# Mutating a minibinder against gastrokine-2

The target was avian gastrokine-2: MKAFAAILILLGVFWTQTSALESYLLPAPNNEYVTGSMTIDNKKNYADVHVRSGLYSSDTIFDYQHGYIATRLFSRNACFIMKIDEASIPELQEIGRQAFERQTMKKIYSPRVMWVQFQSGNAMFGSIREWLRYGRPIEQLCKGLPLYKLTKSEPLTNSNSCASAGIPSILGINICERLRENY

The starting design was a 71-residue minibinder: SPPPPRRLKRVFPKNNSKDAYPMIMTAAAAADDDDEKEYLLIYNDGDDIVTVLAIISKDGSKITITFRRRQ

Structure prediction before any mutation:
């Protein structure tokens, strides 16, 4: 690219940069697009993923220091928690690398998918002991909301209400409701 | 009235998205500014100019990126 062309491109990018920056921070919902942010904290060893897609919005914390993942689903106004399984969950540094490579590119990637379930009617509310176990980031996400414990499940094809969360194009977490069974 | 100046630093990776993450990590480690830093990465990814907003905490330990992804 010649020097004059590079200067003109930089000036054009500056103008689009100003508009794009405001759009990135507060984008309107879009059915073709999922927007949001990912924060990686290397000191406290966690990731905080905010996904925005209208009713399908979610916030997920991967807390490697305390060993838990918590997801808040906007559609249910509730939190869902599970232990980190190192065989299924990438390390924090890998999530960071893939976020740049997969979230900021046009190319669509198939995510790795975890299937998990919760028992309908088994909501709880966190106590002081539980927040100490789960850590401050998860407490701030989930305090005051119904809290469900997740267990691994088989992929579900047609029987339960499921919601997708996690990290677009990197790790899907499909949270499926299992209806309450008789005692 | 005009908005206050932003602390936005522009970064131009030479080779598409593969250089973007290492450049941000290097900038975070080399920062001598005590304030939160905003980086706008501008690079060519095949046929498009890609723009990524990265926000780095003042001690370099937190990195926030924004994303927009096709469903």
């Amino acid at each position: 690219m010649k020097a004059f062309a590079a200067i003109l491109i930089l000036l054009g990018v500056f103008w689009t940069q100003t508009s794009a920056l405001e759009s990135y921070l507060l984008p309107a919902p879009n059915n073709e697009y999922v927007t949001g942010s990912m924060t990686i904290d290397n000191k406290k060893n966690y990731a905080d993923v905010h996904v925005r897609s209208g009713l399908y919005s979610s916030d997920t914390i991967f807390d490697y220091q305390h060993g838990y993942i918590a997801t808040r689903l906007f559609s249910r106004n509730a939190c869902f928690i599970m232990k980190i399984d190192e065989a299924s969950i990438p390390e924090l540094q890998e999530i960071g690398r893939q976020a740049f490579e997969r979230q900021t590119m046009k190319k669509i990637y198939s995510p790795r998918v975890m299937w998990v379930q919760f028992q309908s009617g088994n909501a709880m509310f966190g106590s002081i002991r539980e927040w100490l176990r789960y850590g401050r980031p998860i407490e701030q996400l989930c305090k005051g909301l119904p809290l469900y414990k997740l267990t691994k499940s088989e992929p579900l094809t047609n029987s339960n209400s499921c919601a997708s969360a996690g990290i677009p194009s990197i790790l899907g977490i499909n949270i499926c409701e299992r209806l309450r069974e008789n005692y | 009235s005009p908005p206050p100046p932003r602390r936005l630093k522009r970064v131009f990776p030479k080779n598409n998205s593969k250089d973007a993450y290492p450049m941000i990590m290097t900038a975070a480690a080399a920062a001598d500014d005590d304030d939160e830093k905003e980086y706008l990465l501008i690079y060519n990814d095949g046929d498009d100019i890609v723009t990524v907003l990265a926000i780095i905490s003042k001690d370099g330990s937190k990195i926030t990126i924004t994303f927009r992804r096709r469903q």

The site combined a target strand, roughly Tyr33 to Asp41, with a helix carrying target Phe100, Gln103 and Thr104. The binder's fourth strand paired with that strand through backbone hydrogen bonds, while its first helix and middle strands met the target helix and the loop beyond it.

All structures and outcomes here are a model's predictions, plausible but never measured. Each round mutated the best design so far, the incumbent, and mutations carried forward only if the variant outranked it.

## Round 1: p.Ser17Arg/p.Tyr21Met/p.Phe67Ile

In the binder's helix, Ser17 touched target Met105, and Tyr21 lay against target Gly96, Arg97 and Phe100. On its fourth strand, Phe67 covered target Thr35 to Ser37 and Gln103. The variant ranked far worse and had no reliable pose. Removing two aromatic rings may have cost broad, flat packing surfaces.

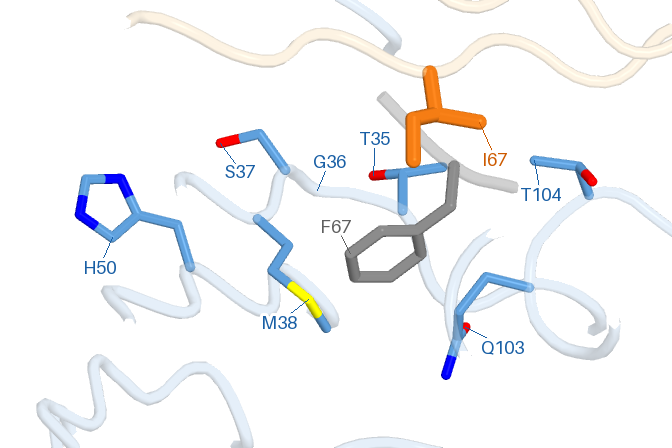
The p.Phe67Ile mutation overlaid on the incumbent's pose near target Gly36 and Gln103, with the old side chain gray, the new one orange and target residues blue. Each close-up shows one of several predicted models, with close polar atoms joined by dashes; a bond that most other predictions lack is treated as absent in the text.

## Round 2: p.Asp45Tyr/p.Val52Ile/p.Ile63Leu/p.Ile65Leu

Binder Asp45 and Val52, on the middle strands, touched target Met105 and Thr104, respectively. Binder Ile63 and Ile65 paired with the target strand, and Ile65 also met target Ala99 and Phe100. Predicted affinity fell sharply, leaving the new contacts uncertain. Leucine favors strands less than isoleucine does, which could have loosened the pairing.

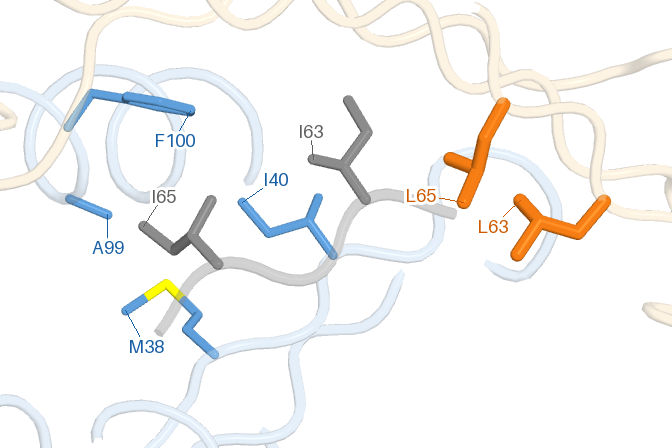
Overlay of p.Ile65Leu/p.Ile63Leu on the incumbent's pose, with target Met38, Ile40 and Phe100.

## Round 3: p.Ser61Val/p.Ile65Tyr/p.Phe67Tyr

Binder Ser61, in a loop, shared a backbone hydrogen bond with target Asn42, while binder Ile65 and Phe67 each bridged the target's strand and helix. This design scored far below the incumbent and could not be placed with confidence. Two tyrosines may have crowded the space between those elements.

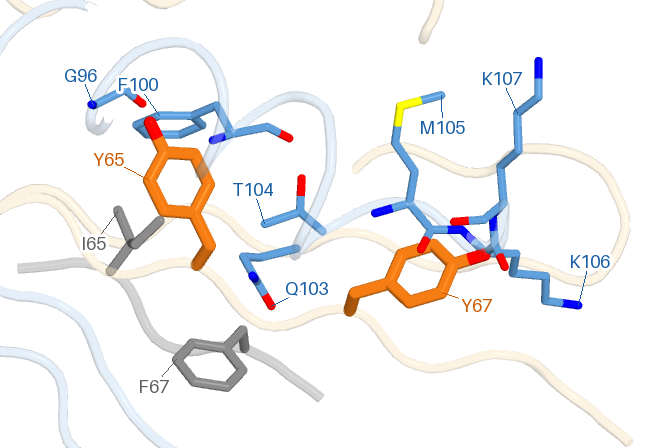
The p.Phe67Tyr/p.Ile65Tyr pair superimposed near target Phe100, Gln103 and Thr104.

## Round 4: p.Tyr21Trp/p.Asp45Glu/p.Ile65Glu

Binder Tyr21 and Ile65 both contacted target Phe100, and binder Asp45 rested against target Met105. The variant was predicted to bind much more weakly, with no dependable geometry. One plausible cost was glutamate at position 65, since burying a charge among nonpolar groups strips away its water.

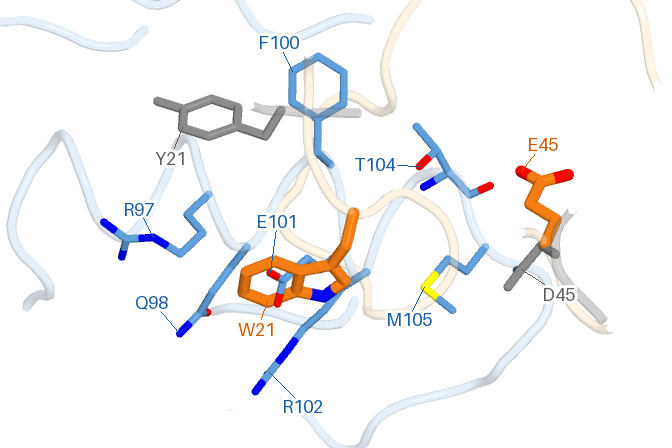
Overlay of p.Tyr21Trp/p.Asp45Glu beside target Arg97, Phe100 and Met105.

## Round 5: p.Leu53Tyr/p.Ile65Leu/p.Phe67Met/p.Arg69Asn

Alongside the two bridging residues, this round replaced binder Leu53, which touched target Leu21, and binder Arg69, whose hydrogen bonds reached the backbone of target Arg102, Met105 and Lys107. It ranked far lower. The pose was unresolved, but asparagine probably lacked the reach to replace arginine's bonds.

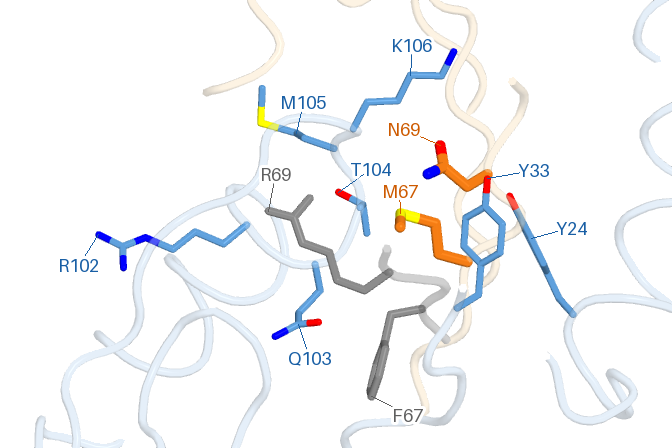
The p.Phe67Met/p.Arg69Asn pair overlaid near target Arg102, Gln103 and Met105.

## Round 6: p.Arg6Pro/p.Tyr21Phe/p.Met23Leu/p.Ile42Leu

Of these binder residues, only Tyr21, against the target helix, made a lasting contact. Predicted affinity dropped steeply, and no trustworthy complex emerged. Losing the tyrosine hydroxyl might have mattered, as might changes within the binder's own fold.

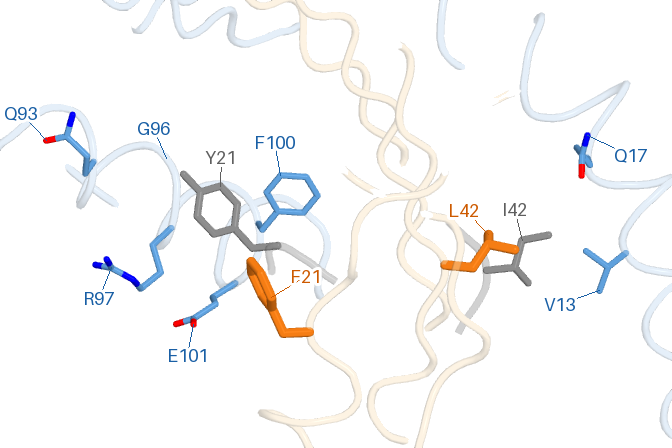
Overlay of p.Tyr21Phe/p.Ile42Leu with target Gln17, Arg97 and Phe100.

## Round 7: p.Leu41Ile/p.Phe67Leu/p.Gln71Trp

The binder's terminal Gln71 bonded to the backbone of target Glu32 and touched target Val34. Binder Phe67 lay over target Gly36, while binder Leu41 had no regular partner. The variant scored far lower, its placement uncertain. Leucine kept position 67 hydrophobic, so ring shape may have counted, though the bulky terminal tryptophan was another suspect.

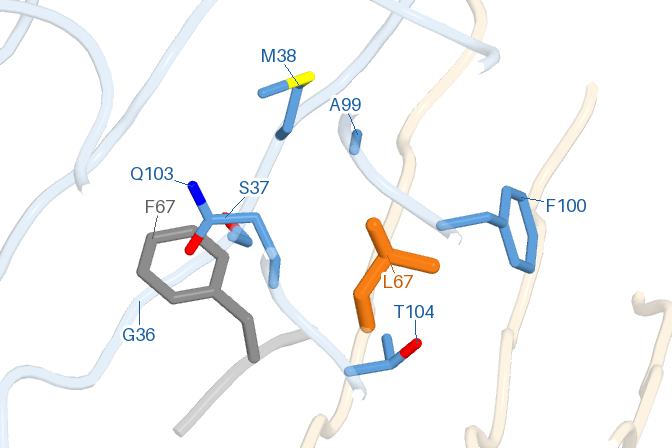
The p.Phe67Leu mutation superimposed near target Gly36, Phe100 and Gln103.

## Round 8: p.Tyr21Phe/p.Ser61Asn/p.Phe67Arg

Binder Tyr21 met the target helix, Ser61 the target loop at Asn42 and Lys43, and binder Phe67 both strand and helix. Much weaker binding was predicted, without a credible pose. Arginine may have introduced a charge where a neutral ring had fitted.

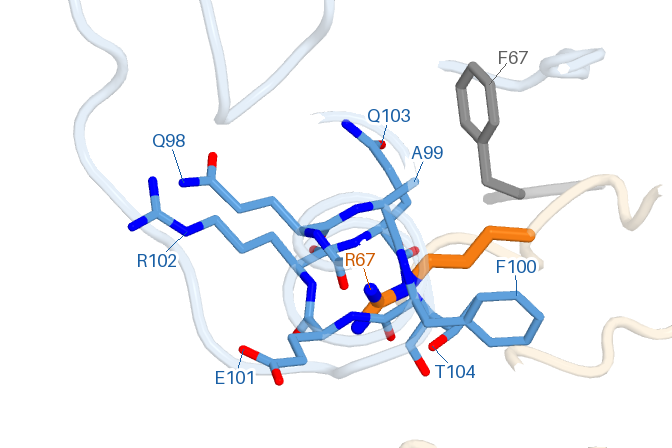
Overlay of p.Phe67Arg beside target Arg97 through Thr104.

## Round 9: p.Asp45Ser/p.Lys62Glu/p.Phe67Val/p.Arg69Asp

Binder Lys62 formed a salt bridge with target Asp41, while binder Asp45, Phe67 and Arg69 gathered around the end of the target helix. The design ranked far worse, and its contacts could not be assigned. Both charge reversals looked unfavorable: glutamate could repel target Asp41, and aspartate cannot donate arginine's hydrogen bonds.

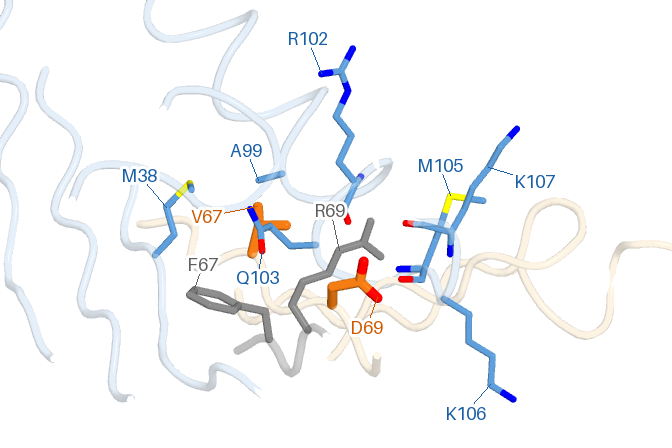
The p.Arg69Asp/p.Phe67Val pair overlaid near target Arg102, Gln103 and Lys107.

## Round 10: p.Ile24Val/p.Lys62Arg/p.Ile65Leu/p.Thr66Met

Binder Ile24 and Ile65 flanked target Phe100, binder Lys62 paired with target Asp41, and binder Thr66 only grazed the site. Predicted affinity fell a long way, and the modelled arrangement was doubtful. Even conservative swaps may have disturbed the fit around target Phe100.

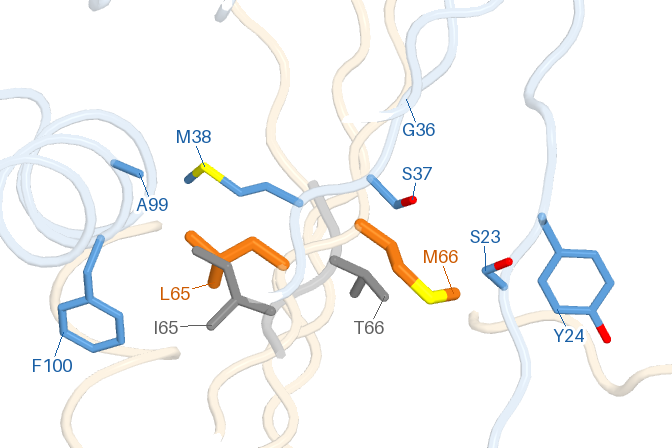
Close-up of p.Ile65Leu/p.Thr66Met with target Tyr24, Met38 and Phe100.

## Round 11: p.Pro5Leu/p.Lys37Glu/p.Asn44Arg/p.Ile55Thr

These residues, in the binder's opening loop and middle strands, had no consistent target contacts. The variant ranked far below the incumbent and lacked a convincing pose. The contacts offered no explanation.

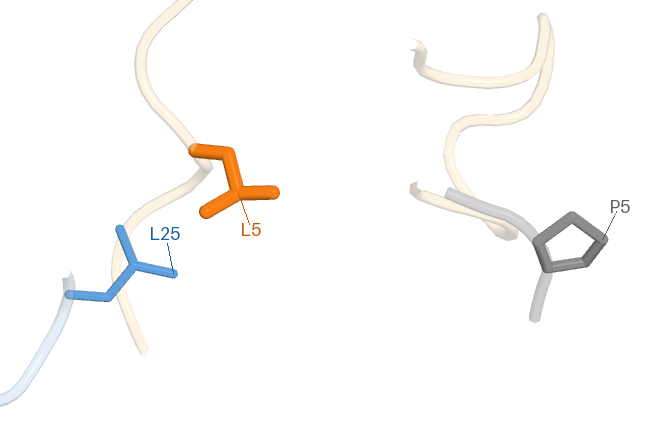
Overlay of p.Pro5Leu near target Leu25.

## Round 12: p.Arg6Phe/p.Ser17Trp/p.Ala20Trp/p.Ile65Val

Binder Ser17 touched target Met105, and binder Arg6 had no stable partner. Binder Ala20 brushed target Phe100, which binder Ile65 contacted more fully. The design was predicted to bind far more weakly, with no clear docking arrangement. Two tryptophans may have overfilled the helix face, while valine shortened a packing side chain.

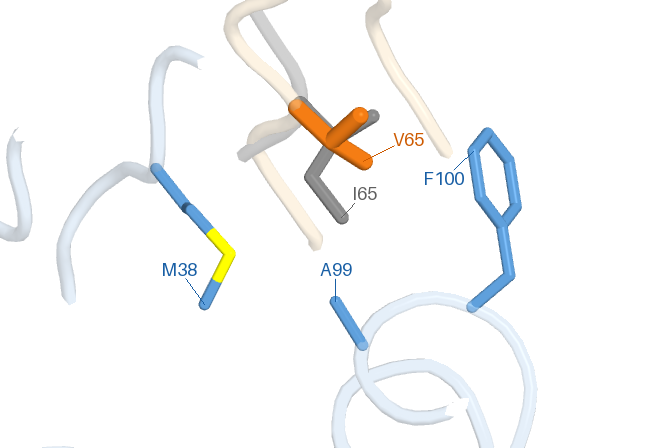
The p.Ile65Val mutation superimposed beside target Met38, Ala99 and Phe100.

## Round 13: p.Ser17Val/p.Tyr21Leu/p.Phe67Arg

Binder Ser17, Tyr21 and Phe67 counted target Met105, Phe100 and Gln103 among their respective partners. This combination scored far below the starting design, still the incumbent. Its pose was unreliable, but as in round 1, losing both rings was a plausible cause.

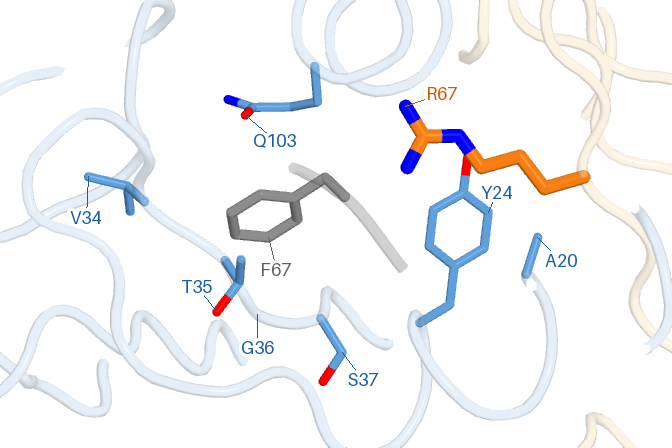
Overlay of p.Phe67Arg with target Thr35, Gly36 and Gln103.

## Round 14: p.Pro13Phe/p.Pro22Leu/p.Ile55Thr

Binder Pro13 sat in the first strand, Pro22 in the helix and Ile55 in the third strand, none in sustained contact with the target. Predicted affinity rose sharply, and the variant became the incumbent.

The new side chains made no lasting contacts either, but the pose shifted. Binder Ser17 gained a hydrogen bond to target Thr104, binder Lys18 reached target Glu101, and binder Ser61 added a bond to target Asn42. Proline lacks the backbone amide hydrogen that strands and helices use, so replacing two may have steadied the fold that presents the interface.

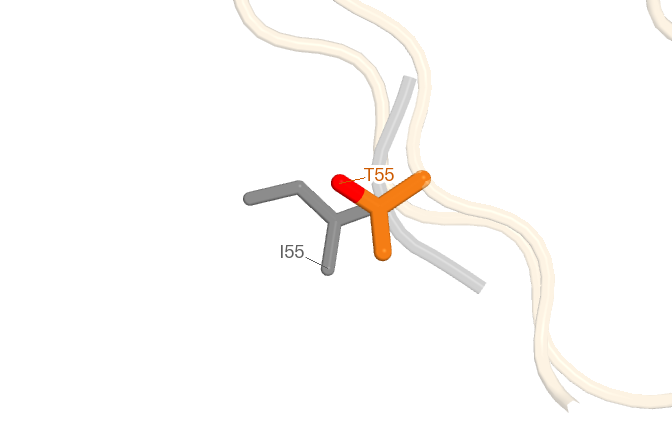
Close-up of p.Ile55Thr, with no target residue near enough to draw.

## Round 15: p.Asp45Ala/p.Leu53Trp/p.Ser61Gly/p.Gln71Glu

In the new incumbent, binder Asp45, Ser61 and Gln71 hydrogen-bonded to target Lys106, Asn42 and Ser53, respectively, while binder Leu53 skimmed target Leu25. The variant ranked far worse and found no secure placement. Lost polar contacts, a looser loop or repulsion between the new glutamate and target Glu32 could each have contributed.

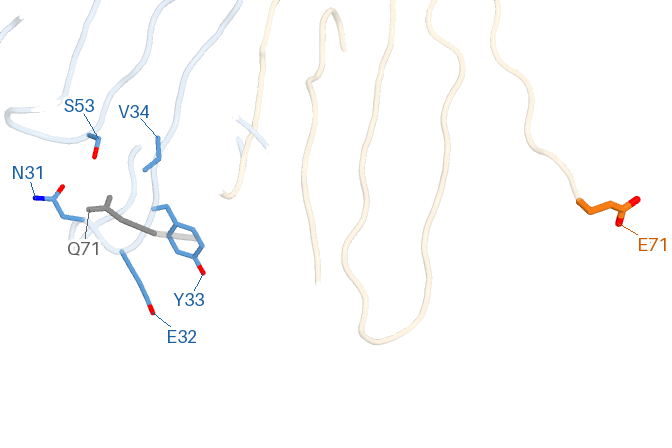
The p.Gln71Glu mutation overlaid near target Glu32, Val34 and Ser53.

## Round 16: p.Ser17Ala/p.Lys18Arg/p.Thr55Ile

Binder Ser17 touched target Phe100 and Met105 and bonded to target Thr104. Binder Lys18 met target Glu101, while binder Thr55 had no regular partner. The ranking was essentially unchanged, so the incumbent stayed.

Binder Ala17 kept only the contact with target Met105, but binder Tyr43 picked up a bond to target Thr104. Binder Arg18 formed a salt bridge with target Glu101 while approaching the like charge of target Arg97. These gains and losses may have cancelled. Restoring binder Ile55 without an overall penalty also hinted that the proline replacements mattered more in round 14.

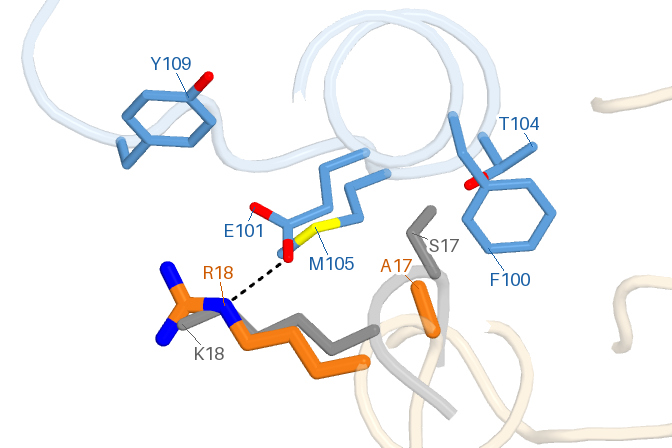
Close-up of p.Ser17Ala/p.Lys18Arg with target Glu101, Thr104 and Met105.

## Round 17: p.Pro5Ser/p.Ala27Leu/p.Glu38Lys/p.Ile42Ala

Binder Pro5 lay in the opening loop, Ala27 in the helix, and Glu38 and Ile42 in the second strand, all without persistent target contacts. The variant scored above the incumbent and replaced it.

The contact changes came elsewhere. Binder Tyr43 settled against target Phe100 and bonded to target Thr104, and binder Thr66 reached target Leu25. Binder Ser17 lost its bond to target Thr104, and binder Lys18 left target Glu101. Repacking within the binder may have been responsible, but no single mutation could be credited.

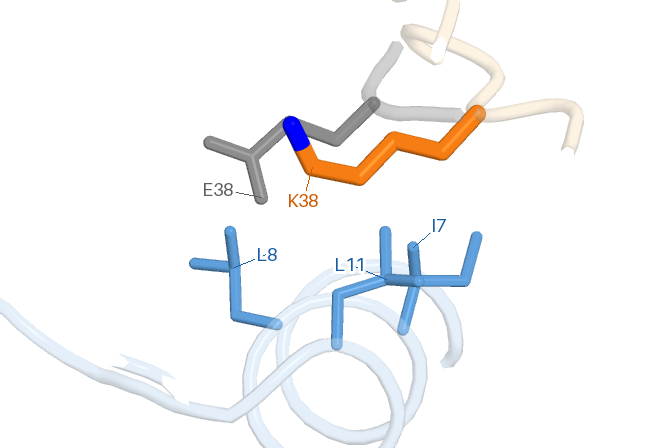
Close-up of p.Glu38Lys with target Ile7, Leu8 and Leu11.

## Round 18: p.Phe13Pro/p.Asn44Arg/p.Lys62Leu

Binder Lys62 lay against target Thr39 and Asp41, whereas binder Phe13 and Asn44 had no steady partners. The variant ranked far lower and was dropped.

Binder Leu62 kept both contacts, but the pose moved. Binder Tyr43, Thr66 and Phe67 lost their packing against target Phe100, Leu25 and Thr35, respectively, although binder Ser17 and Val50 gained contacts on the target helix. Returning proline to the first strand may have distorted the sheet, consistent with round 14. However, p.Asn44Arg also featured in round 11's large loss, so the cause stayed open.

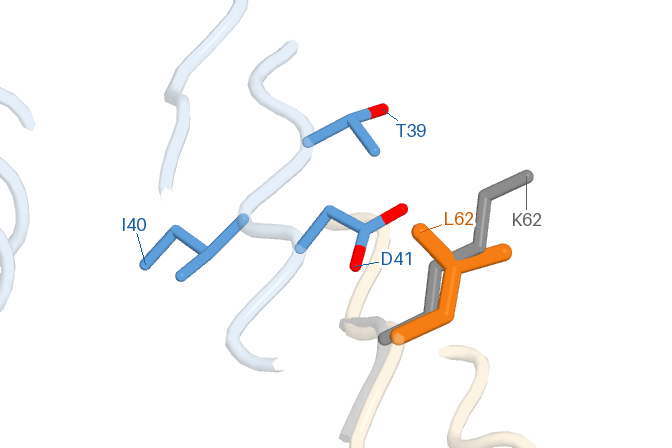
The p.Lys62Leu mutation beside target Thr39, Ile40 and Asp41, with the old binder laid onto the new pose.

## The resulting design

The best design came from round 17 and ranked far above the start, with a confidently predicted interface. It carried p.Pro5Ser/p.Pro13Phe/p.Pro22Leu/p.Ala27Leu/p.Glu38Lys/p.Ile42Ala/p.Ile55Thr.

Its sequence was: SPPPSRRLKRVFFKNNSKDAYLMIMTLAAAADDDDEKKYLLAYNDGDDIVTVLATISKDGSKITITFRRRQ

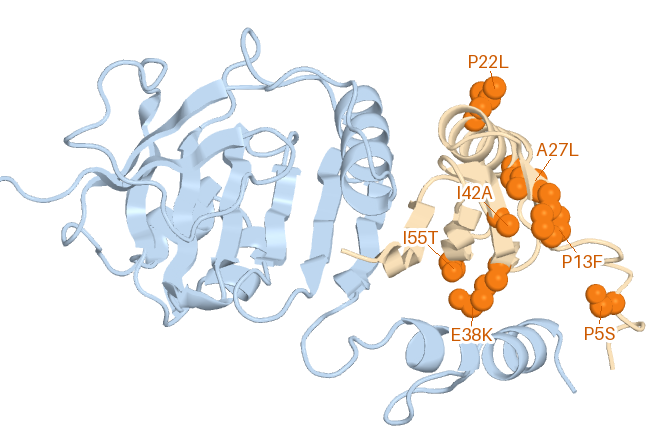
The whole final complex, with the target pale blue, the binder pale orange and side chains that differ from the start as orange spheres.

## What this target wants from a binder

The predictions favored a binder that paired its backbone, from Ser61 to Gln71, with target Glu32 to Asn42. Along that stretch they favored a branched hydrophobe at binder Ile65, an aromatic ring at Phe67 and a long hydrogen-bond donor at Arg69. Binder Tyr21, Tyr43, Val52 and Ile65 surrounded target Phe100, while the acidic binder residues Asp48 and Asp59 met target Lys106 and Lys43.

Every variant that altered binder position 21, 45, 61, 62, 65, 67, 69 or 71 ranked far worse, although none of those mutations was tested alone. The predictions thus argued against adding charge or bulk at the bridging positions, reversing charges on the pairing strand, or placing proline within strands and helices. They favored keeping the contact side chains and adjusting the scaffold behind them.